# A greasy patch ringed by charge: worked mutants of a three-helix minibinder

The target is an HTH gntR-type domain-containing protein from bacteria, a member of a family best known for DNA-binding transcription regulators. All the structures and binding outcomes given here come out of a structure prediction model; none has been measured.

Target sequence: MKFDETKPIYLQIKEEIENAIISGALKEDEVIPSIRVLAQQYKLNPQTVSNAVSELLNEGYLYKKRGIGMFVQSGSKQKLKKRRSEEFRQKDLKKVILKSRSLGIERDDLIEIIDSLYLKEY

Starting binder: LDELFARLKRLKNELDGDPDEIRREAEEVLREAEEIKRETGDRYADDLAGIRFMANKILYELDQRSQ

Predicted complex (target, then binder):
Amino acid sequence: MKFDETKPIYLQIKEEIENAIISGALKEDEVIPSIRVLAQQYKLNPQTVSNAVSELLNEGYLYKKRGIGMFVQSGSKQKLKKRRSEEFRQKDLKKVILKSRSLGIERDDLIEIIDSLYLKEY
Amino acid sequence: LDELFARLKRLKNELDGDPDEIRREAEEVLREAEEIKRETGDRYADDLAGIRFMANKILYELDQRSQ
């Protein structure tokens, strides 16, 4: 994994874990690797990984079973998809649509593009 | 366990190789990990979780590339 030096590493690890939950690489109600194993896989200081995991625990995407480990909380995949979809819509999609209007792209042309892309599988 | 991690690390570094063979080997690692879990119970649960995580990431990366 290659880190972006302009962002805190622990946030990038947090995002990687969220992506893994969304994709299914970390399955709901299955034990996830410990902080030790995750730190080994990412070649990071365990404290950095611990910070990311702690935020996910506090946000309810992970849960602990004492003496056993940490697990993906049931429902986390859909919650994260919904959060990421809402963030994308409010930040990225809105911005792109407003830019399209400023460049003179008409509403009907945008709808045609949307229809065309939704017929293709990406 | 160390051998399974090494196999997955090699596959991750060579994702531009034959995707069918990479998928096949990652799935074999998952099957071997399940057999170890069945035979050892929870003794290696943390390391096996790490193996499953790495293998599943490889499989999902291959899916993204092949579309």

The site poses a mixed chemical problem. Target residues Ala20, Ala25, Leu26, Pro33, Val37 and Leu38 offer a greasy surface, but charged Glu16, Arg36 and Lys43 and polar Ser34 and Gln41 lie around it. A binder must cover the grease and also answer the charges. In the starting model, helix 3 of the binder does most of this work: Phe53 covers much of the greasy surface, while Asp46 and Asp47 pair with the target's Arg36. On helix 1, the binder's Lys9 sits close to the target's Lys43, like charge facing like.

## Tyrosine in place of Phe53, phenylalanine in place of Met54

Q: Both residues are on helix 3. Phe53 packs against the target's Ala20, Ala25, Leu26, Pro33 and Leu38; Met54 packs against Gln41. Is the mutant with both replacements likely to gain or lose affinity for the target?

A: Likely to gain affinity, by a plain margin in the prediction, so both replacements are carried forward. Tyr53 keeps all of Phe53's packing except that on Ala25 and adds a hydrogen bond to the target's Tyr42. Phe54 packs on Gln41 and Tyr42. A likely reason is that the new side chains stay greasy while one gains a polar group, but the pair is tested together and the credit cannot be divided.

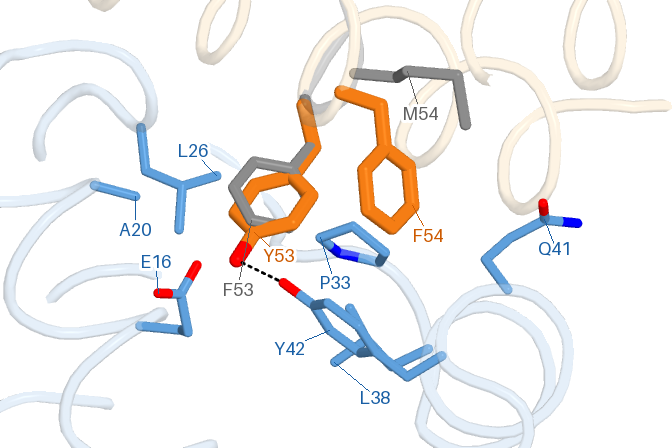
Tyrosine in place of Phe53 and phenylalanine in place of Met54 (old side chains gray, new ones orange), with target residues Glu16, Ala20, Leu26, Pro33, Leu38, Gln41 and Tyr42 in blue. Dashes in these pictures mark polar contacts in a single prediction; the text counts only contacts that most of the models share.

## Aspartate in place of Lys9, methionine in place of Lys57

Q: On helix 1, Lys9 only grazes the target's Gln41 and Lys43. On helix 3, Lys57 forms a salt bridge with Glu16. I'd be very thankful if you could tell me whether this mutant loses or gains affinity relative to the running best.

A: It is predicted to gain affinity, again plainly, and becomes the running best. Asp9 now forms a salt bridge with Lys43, and Met57 packs on Ala20 in place of the lost salt bridge. Opposite charge at Lys43 probably helps, though the share owed to Met57 is unknown.

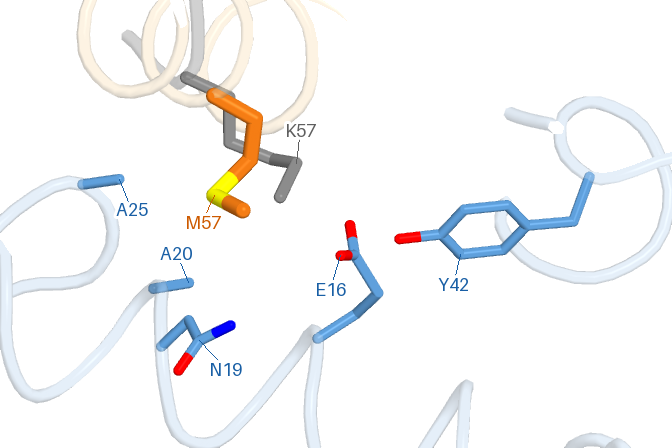
Methionine in place of Lys57, with target residues Glu16, Asn19, Ala20, Ala25 and Tyr42.

## Leucine in place of Met57, proline in place of Tyr60

Q: Met57 packs on the target's Ala20, and Tyr60, one turn further along helix 3, packs on Ser23. Classify the effect of the two replacements on binding: increased, decreased or unchanged?

A: Decreased, and by a large margin in the prediction; the running best stands. Leu57 touches Glu16 instead of Ala20, and Pro60 keeps no lasting contact with the target. Proline fits poorly inside a helix, which may be part of the trouble, but the two replacements cannot be separated.

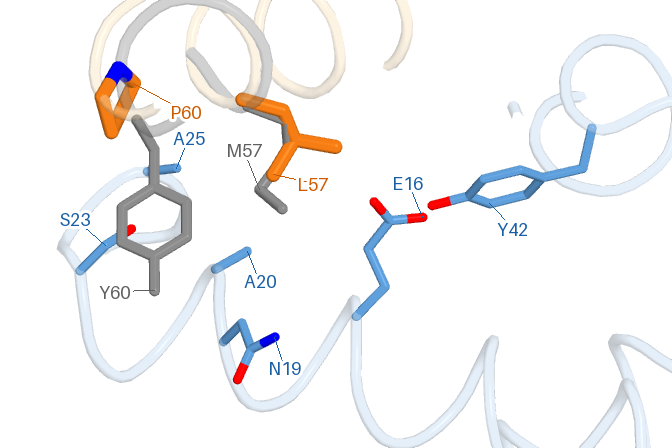
Leucine in place of Met57 and proline in place of Tyr60, with target residues Glu16, Asn19, Ala20, Ser23, Ala25 and Tyr42.

## Phenylalanine in place of Met57

Q: Met57 is again the residue replaced, this time alone, and its contact is still Ala20. Would you expect phenylalanine to destabilise the complex?

A: Yes, the complex is predicted to be much less stable, and Met57 stays. Phe57 packs on the target's Met1 and Glu16 but loses Ala20. The stiffer, bulkier ring perhaps cannot settle against that small alanine as methionine does.

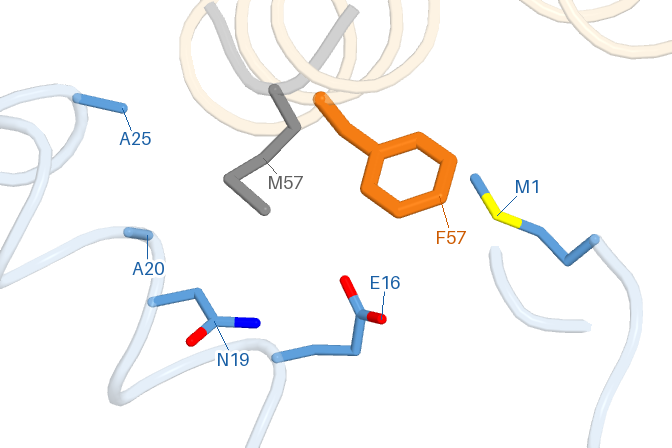
Phenylalanine in place of Met57, with target residues Met1, Glu16, Asn19, Ala20 and Ala25.

## Lysine in place of Gly50

Q: Gly50, on helix 3, has no side chain and only brushes the target's Pro33 and Val37. True or false: the lysine mutant would outperform the running best in binding the target?

A: False; it is predicted to fall far behind, and glycine is kept. The model finds no placement it can trust, so there are no new contacts to read. The likeliest reason is size: a long side chain goes where there was none.

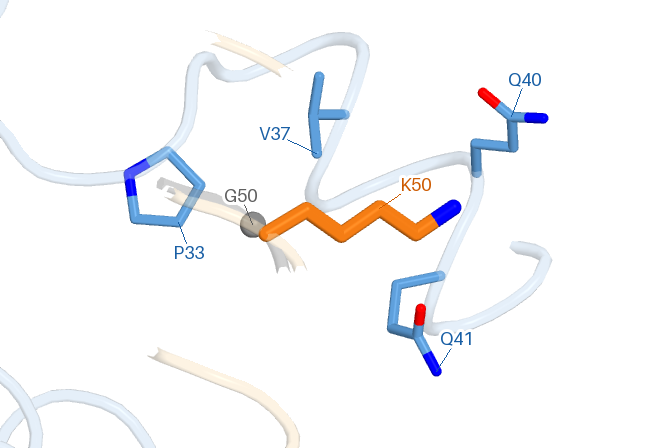
Lysine in place of Gly50, with target residues Pro33, Val37, Gln40 and Gln41.

## Tyrosine in place of Asp46, histidine in place of Phe54

Q: Asp46 hydrogen-bonds to Ser34 and to its backbone, packs on it, and forms a salt bridge with Arg36, all on the target. Phe54 packs on the target's Leu38, Gln41 and Tyr42. With both replaced, would the binder hold the target more firmly?

A: No, far less firmly, according to the prediction, so neither replacement is kept. The modelled pose is too uncertain to interpret. Tyrosine has no negative charge to offer Arg36, which may matter, but histidine's share is unknown.

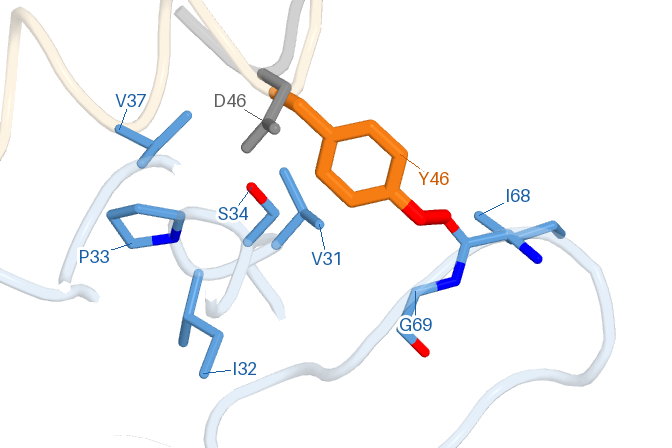
Tyrosine in place of Asp46, with target residues Val31, Ile32, Pro33, Ser34, Val37, Ile68 and Gly69.

## Tyrosine in place of Ala49, glutamate in place of Tyr60

Q: Ala49 lies lightly against the target's Val31 and Pro33, and Tyr60 packs on Ser23. Assess whether the mutant with both replacements is likely to gain or lose affinity.

A: Likely to lose affinity, and heavily; the running best is unchanged. Once more the model gives no dependable pose. Tyrosine is far larger than alanine and may crowd the target, but the glutamate could be equally to blame.

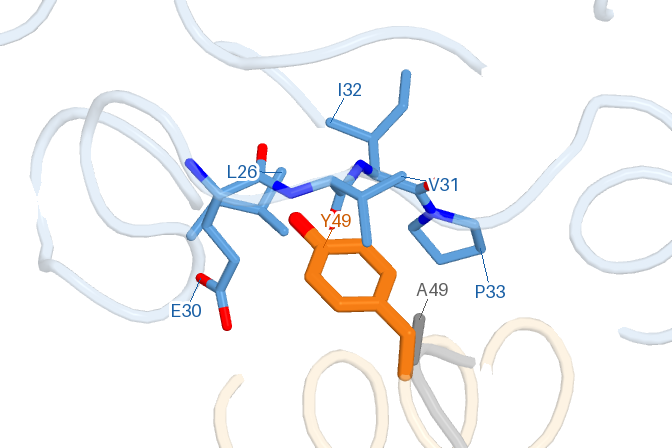
Tyrosine in place of Ala49, laid onto the earlier design's pose, with target residues Leu26, Glu30, Val31, Ile32 and Pro33.

## Histidine in place of Glu61

Q: Glu61, near the end of helix 3, makes no lasting contact with the target. Does the histidine mutant lose or gain affinity relative to the running best? I'd be grateful for an answer.

A: It is predicted to gain affinity, plainly, and His61 is carried forward. The new side chain hydrogen-bonds to the target's Glu16. Elsewhere, Lys12 now hydrogen-bonds to the backbone of Gln41 but gives up its packing on Met1, and Ala49 packs on Pro33. Histidine probably suits an acidic neighbour better than another acid does.

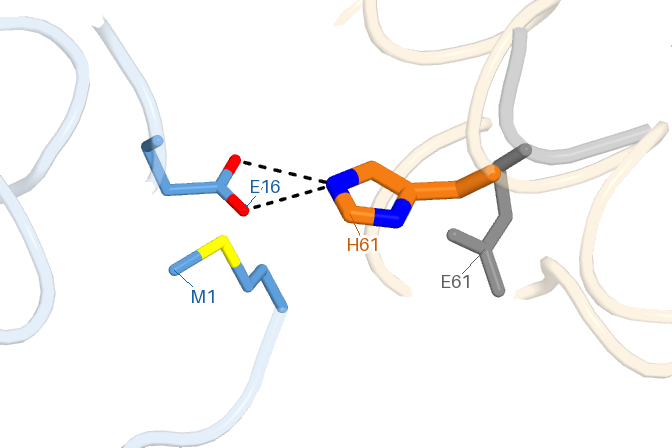
Histidine in place of Glu61, with target residues Met1 and Glu16.

## Asparagine in place of Gly50

Q: Gly50 still only brushes Pro33 and Val37. Classify the effect of asparagine here on binding: increased, decreased or unchanged?

A: Decreased, plainly, in the prediction; Gly50 remains. Asn50 packs on Val37, and Tyr60 gains a hydrogen bond to Asn19, yet the binder's Asp46 loses its hydrogen bonds to, and packing on, Ser34. Even this modest side chain may be too large for the spot.

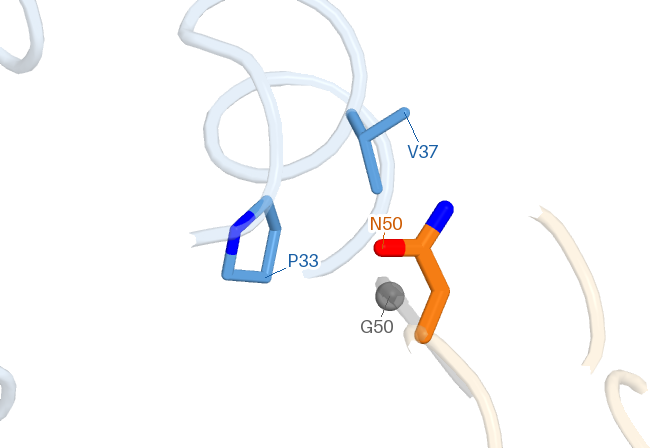
Asparagine in place of Gly50, with target residues Pro33 and Val37.

## Valine in place of Tyr60

Q: Tyr60 now packs on the target's Asn19 and Ser23. Would you expect valine to destabilise the complex?

A: Yes, the complex is predicted to be plainly less stable, and Tyr60 stays. Val60 still reaches Ser23 but not Asn19, and the hydrogen bond from His61 to Glu16 disappears. Valine is probably too small to cover what tyrosine covers.

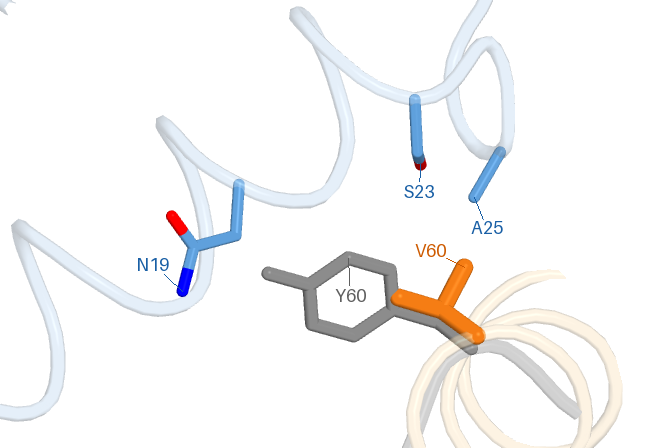
Valine in place of Tyr60, with target residues Asn19, Ser23 and Ala25.

## Phenylalanine in place of Met57, with His61 present

Q: The replacement is a familiar one, but the running best now carries His61, and Met57 packs on both Glu16 and Ala20. True or false: the phenylalanine mutant would outperform the running best?

A: False; it is predicted to underperform, plainly this time rather than by a large margin. Met57 stays. Phe57 again touches Met1 and Glu16 and again misses Ala20. Asn13 gains a hydrogen bond to the backbone of Met1, while Tyr60 loses Ser23. The same poor fit against Ala20 seems a fair inference.

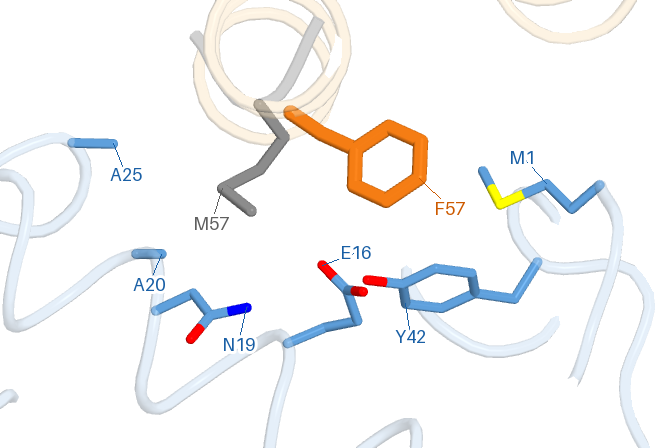
Phenylalanine in place of Met57, with target residues Met1, Glu16, Asn19, Ala20, Ala25 and Tyr42.

## Threonine in place of Asp9, aspartate in place of Tyr60

Q: Asp9 forms the salt bridge with the target's Lys43, and Tyr60 packs on Asn19 and Ser23. With both replaced, would the binder hold on more firmly?

A: No, much less firmly, in the model's estimate, and neither replacement is kept. The whole pose shifts. Thr9 merely grazes Gln41, Asp60 has no lasting contact, and Asp46 trades its side-chain hydrogen bonds with Ser34 for one between backbones. Threonine has no charge to pair with Lys43, a probable loss, though the effects of the two are tangled.

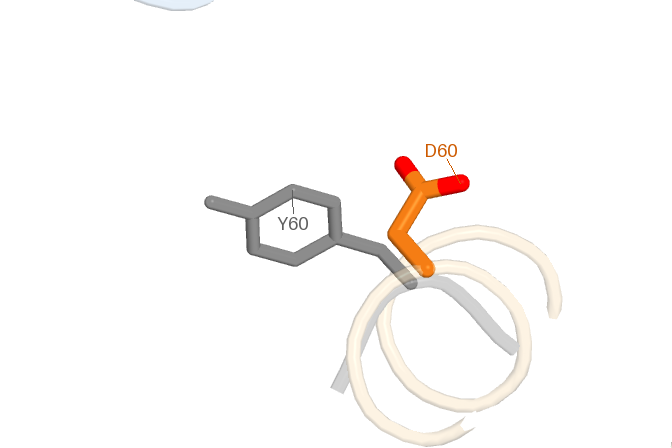
Aspartate in place of Tyr60, with the old binder laid onto the new pose and no target residue close enough to be drawn.

## Isoleucine in place of Ala49, leucine in place of Gly50

Q: Ala49 packs on the target's Pro33, and its neighbour Gly50 only brushes Pro33 and Val37. Is this greasier mutant likely to gain or lose affinity?

A: Likely to lose affinity, by a large margin; the running best holds. Ile49 keeps Pro33, and Leu50 packs on Pro33, Val37 and Gln41. Yet the salt bridge from Asp9 to Lys43 is lost, as is Phe5's packing on Gln41. The added bulk may cost helix 1 its contacts, but which replacement does so is unclear.

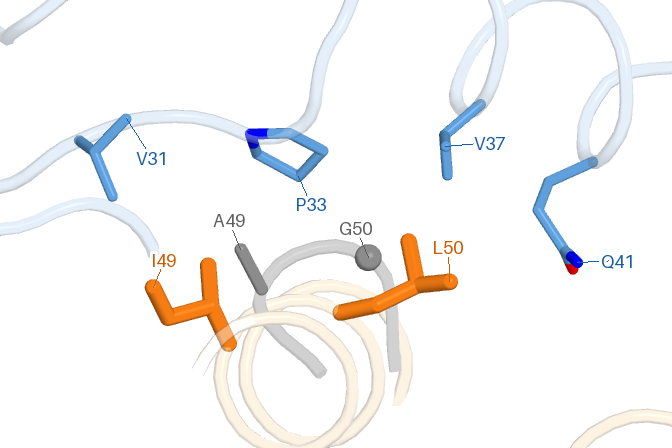
Leucine in place of Gly50 and isoleucine in place of Ala49, with target residues Val31, Pro33, Val37 and Gln41.

## Leucine in place of Phe54

Q: Phe54 packs on the target's Leu38, Gln41 and Tyr42. Could you kindly tell me whether leucine here loses or gains affinity relative to the running best?

A: It is predicted to lose affinity, plainly, so Phe54 stays. Leu54 keeps only Gln41, although Gly50's backbone gains a hydrogen bond to that same residue. The smaller side chain, lacking an aromatic ring, probably covers too little.

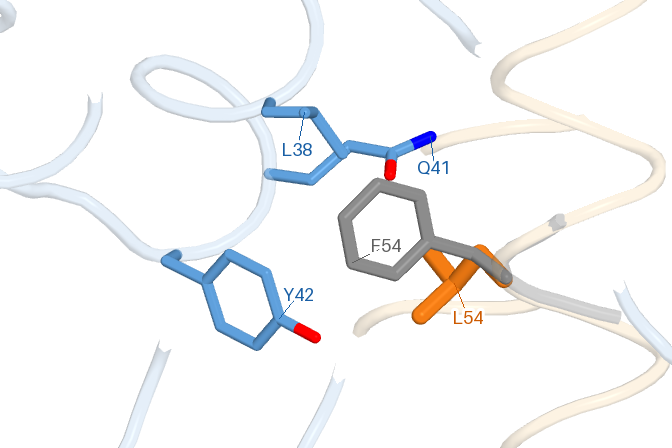
Leucine in place of Phe54, with target residues Leu38, Gln41 and Tyr42.

## Isoleucine in place of Ala49, threonine in place of Asn56

Q: Ala49 packs on the target's Pro33, and Asn56 packs on Ala25. Classify the effect of the two replacements on binding: increased, decreased or unchanged?

A: Decreased, plainly, by prediction; both original residues remain. Ile49 packs on Val31 as well as Pro33, Thr56 keeps Ala25, and Asp46 no longer packs on Ser34. These contacts do not really explain the drop.

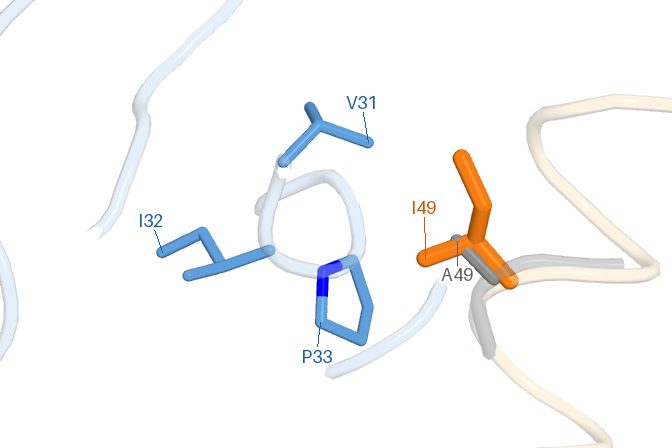
Isoleucine in place of Ala49, with target residues Val31, Ile32 and Pro33.

## Glutamine in place of Lys12

Q: Lys12, on helix 1, hydrogen-bonds to the backbone of the target's Gln41. Would you expect glutamine to destabilise the complex?

A: No, the complex is predicted to be plainly more stable, and Gln12 is carried forward. It hydrogen-bonds to Gln41, now not through that residue's backbone. Phe5's backbone also hydrogen-bonds to Gln41, and Asn13 does so to the backbone of Met1. A neutral, polar side chain seems well matched to a glutamine.

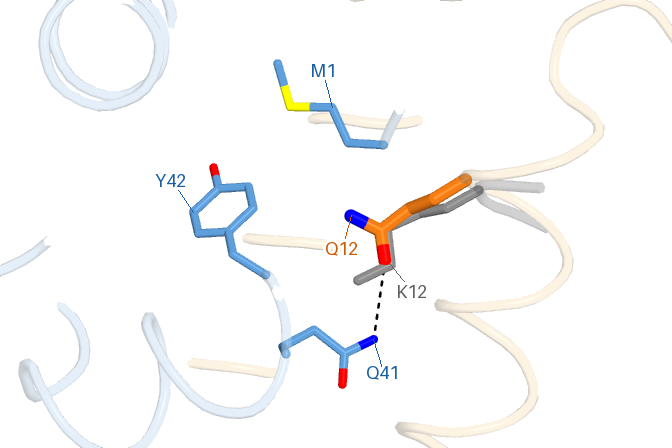
Glutamine in place of Lys12, with target residues Met1, Gln41 and Tyr42.

## Methionine in place of His61

Q: His61 hydrogen-bonds to the target's Glu16. True or false: the methionine mutant would outperform the running best?

A: False; it is predicted to do far worse, and His61 stays. Met61 has no lasting contact with the target. Met57 shifts from Glu16 towards Ala25, and Tyr60 loses Asn19. A greasy side chain cannot replace histidine's hydrogen bond to the acid, which is the likely reason.

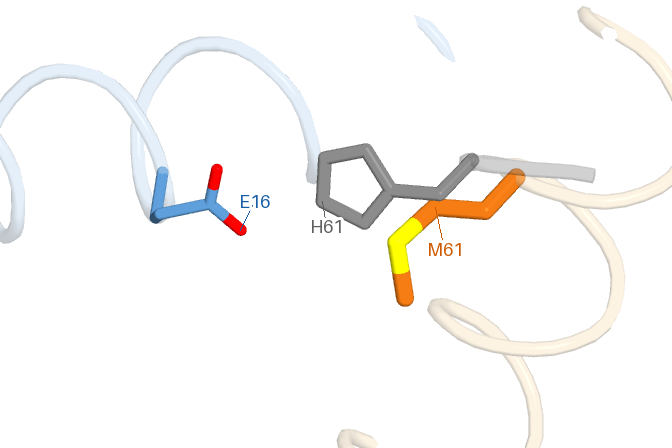
Methionine in place of His61, with target residue Glu16.

## The best design

The overall best is the running best with Gln12. It differs from the start by Asp9, Gln12, Tyr53, Phe54, Met57 and His61, and is predicted to bind far better than the start.

Final binder: LDELFARLDRLQNELDGDPDEIRREAEEVLREAEEIKRETGDRYADDLAGIRYFANMILYHLDQRSQ

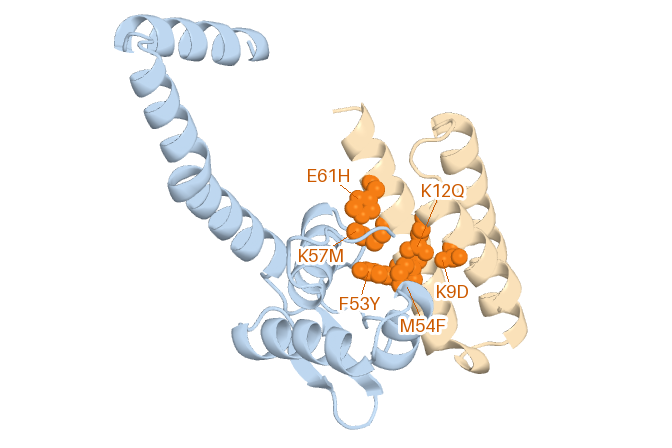
The whole final complex, target pale blue and binder pale orange, with the side chains that differ from the start as orange spheres.

## What this target wants from a binder

The predictions favor a helix 3 that is aromatic at its centre. Tyr53 and Phe54 arrive together, so their separate worth is uncertain, but leucine alone at 54 is worse. Position 57 favors methionine, which keeps Ala20 in reach where phenylalanine twice does not. Position 60 favors tyrosine: valine alone is worse, and proline, glutamate and aspartate all fail, though always beside a second replacement.

Charge should be answered in kind. Histidine at 61 suits the target's Glu16 better than glutamate or methionine. Asp9 facing Lys43, and Asp46 and Asp47 facing Arg36, look sensible, but 9 and 46 are tested only in pairs and 47 not at all. Glutamine at 12 suits Gln41 better than lysine.

Bulk is best avoided at Gly50, where lysine and asparagine each lose alone, and probably at Ala49, where larger residues lose only in company. Asn56 remains an open question. Finally, extra contacts are no guarantee: leucine at 50, beside isoleucine at 49, touches more of the target, yet that mutant is predicted to bind far worse.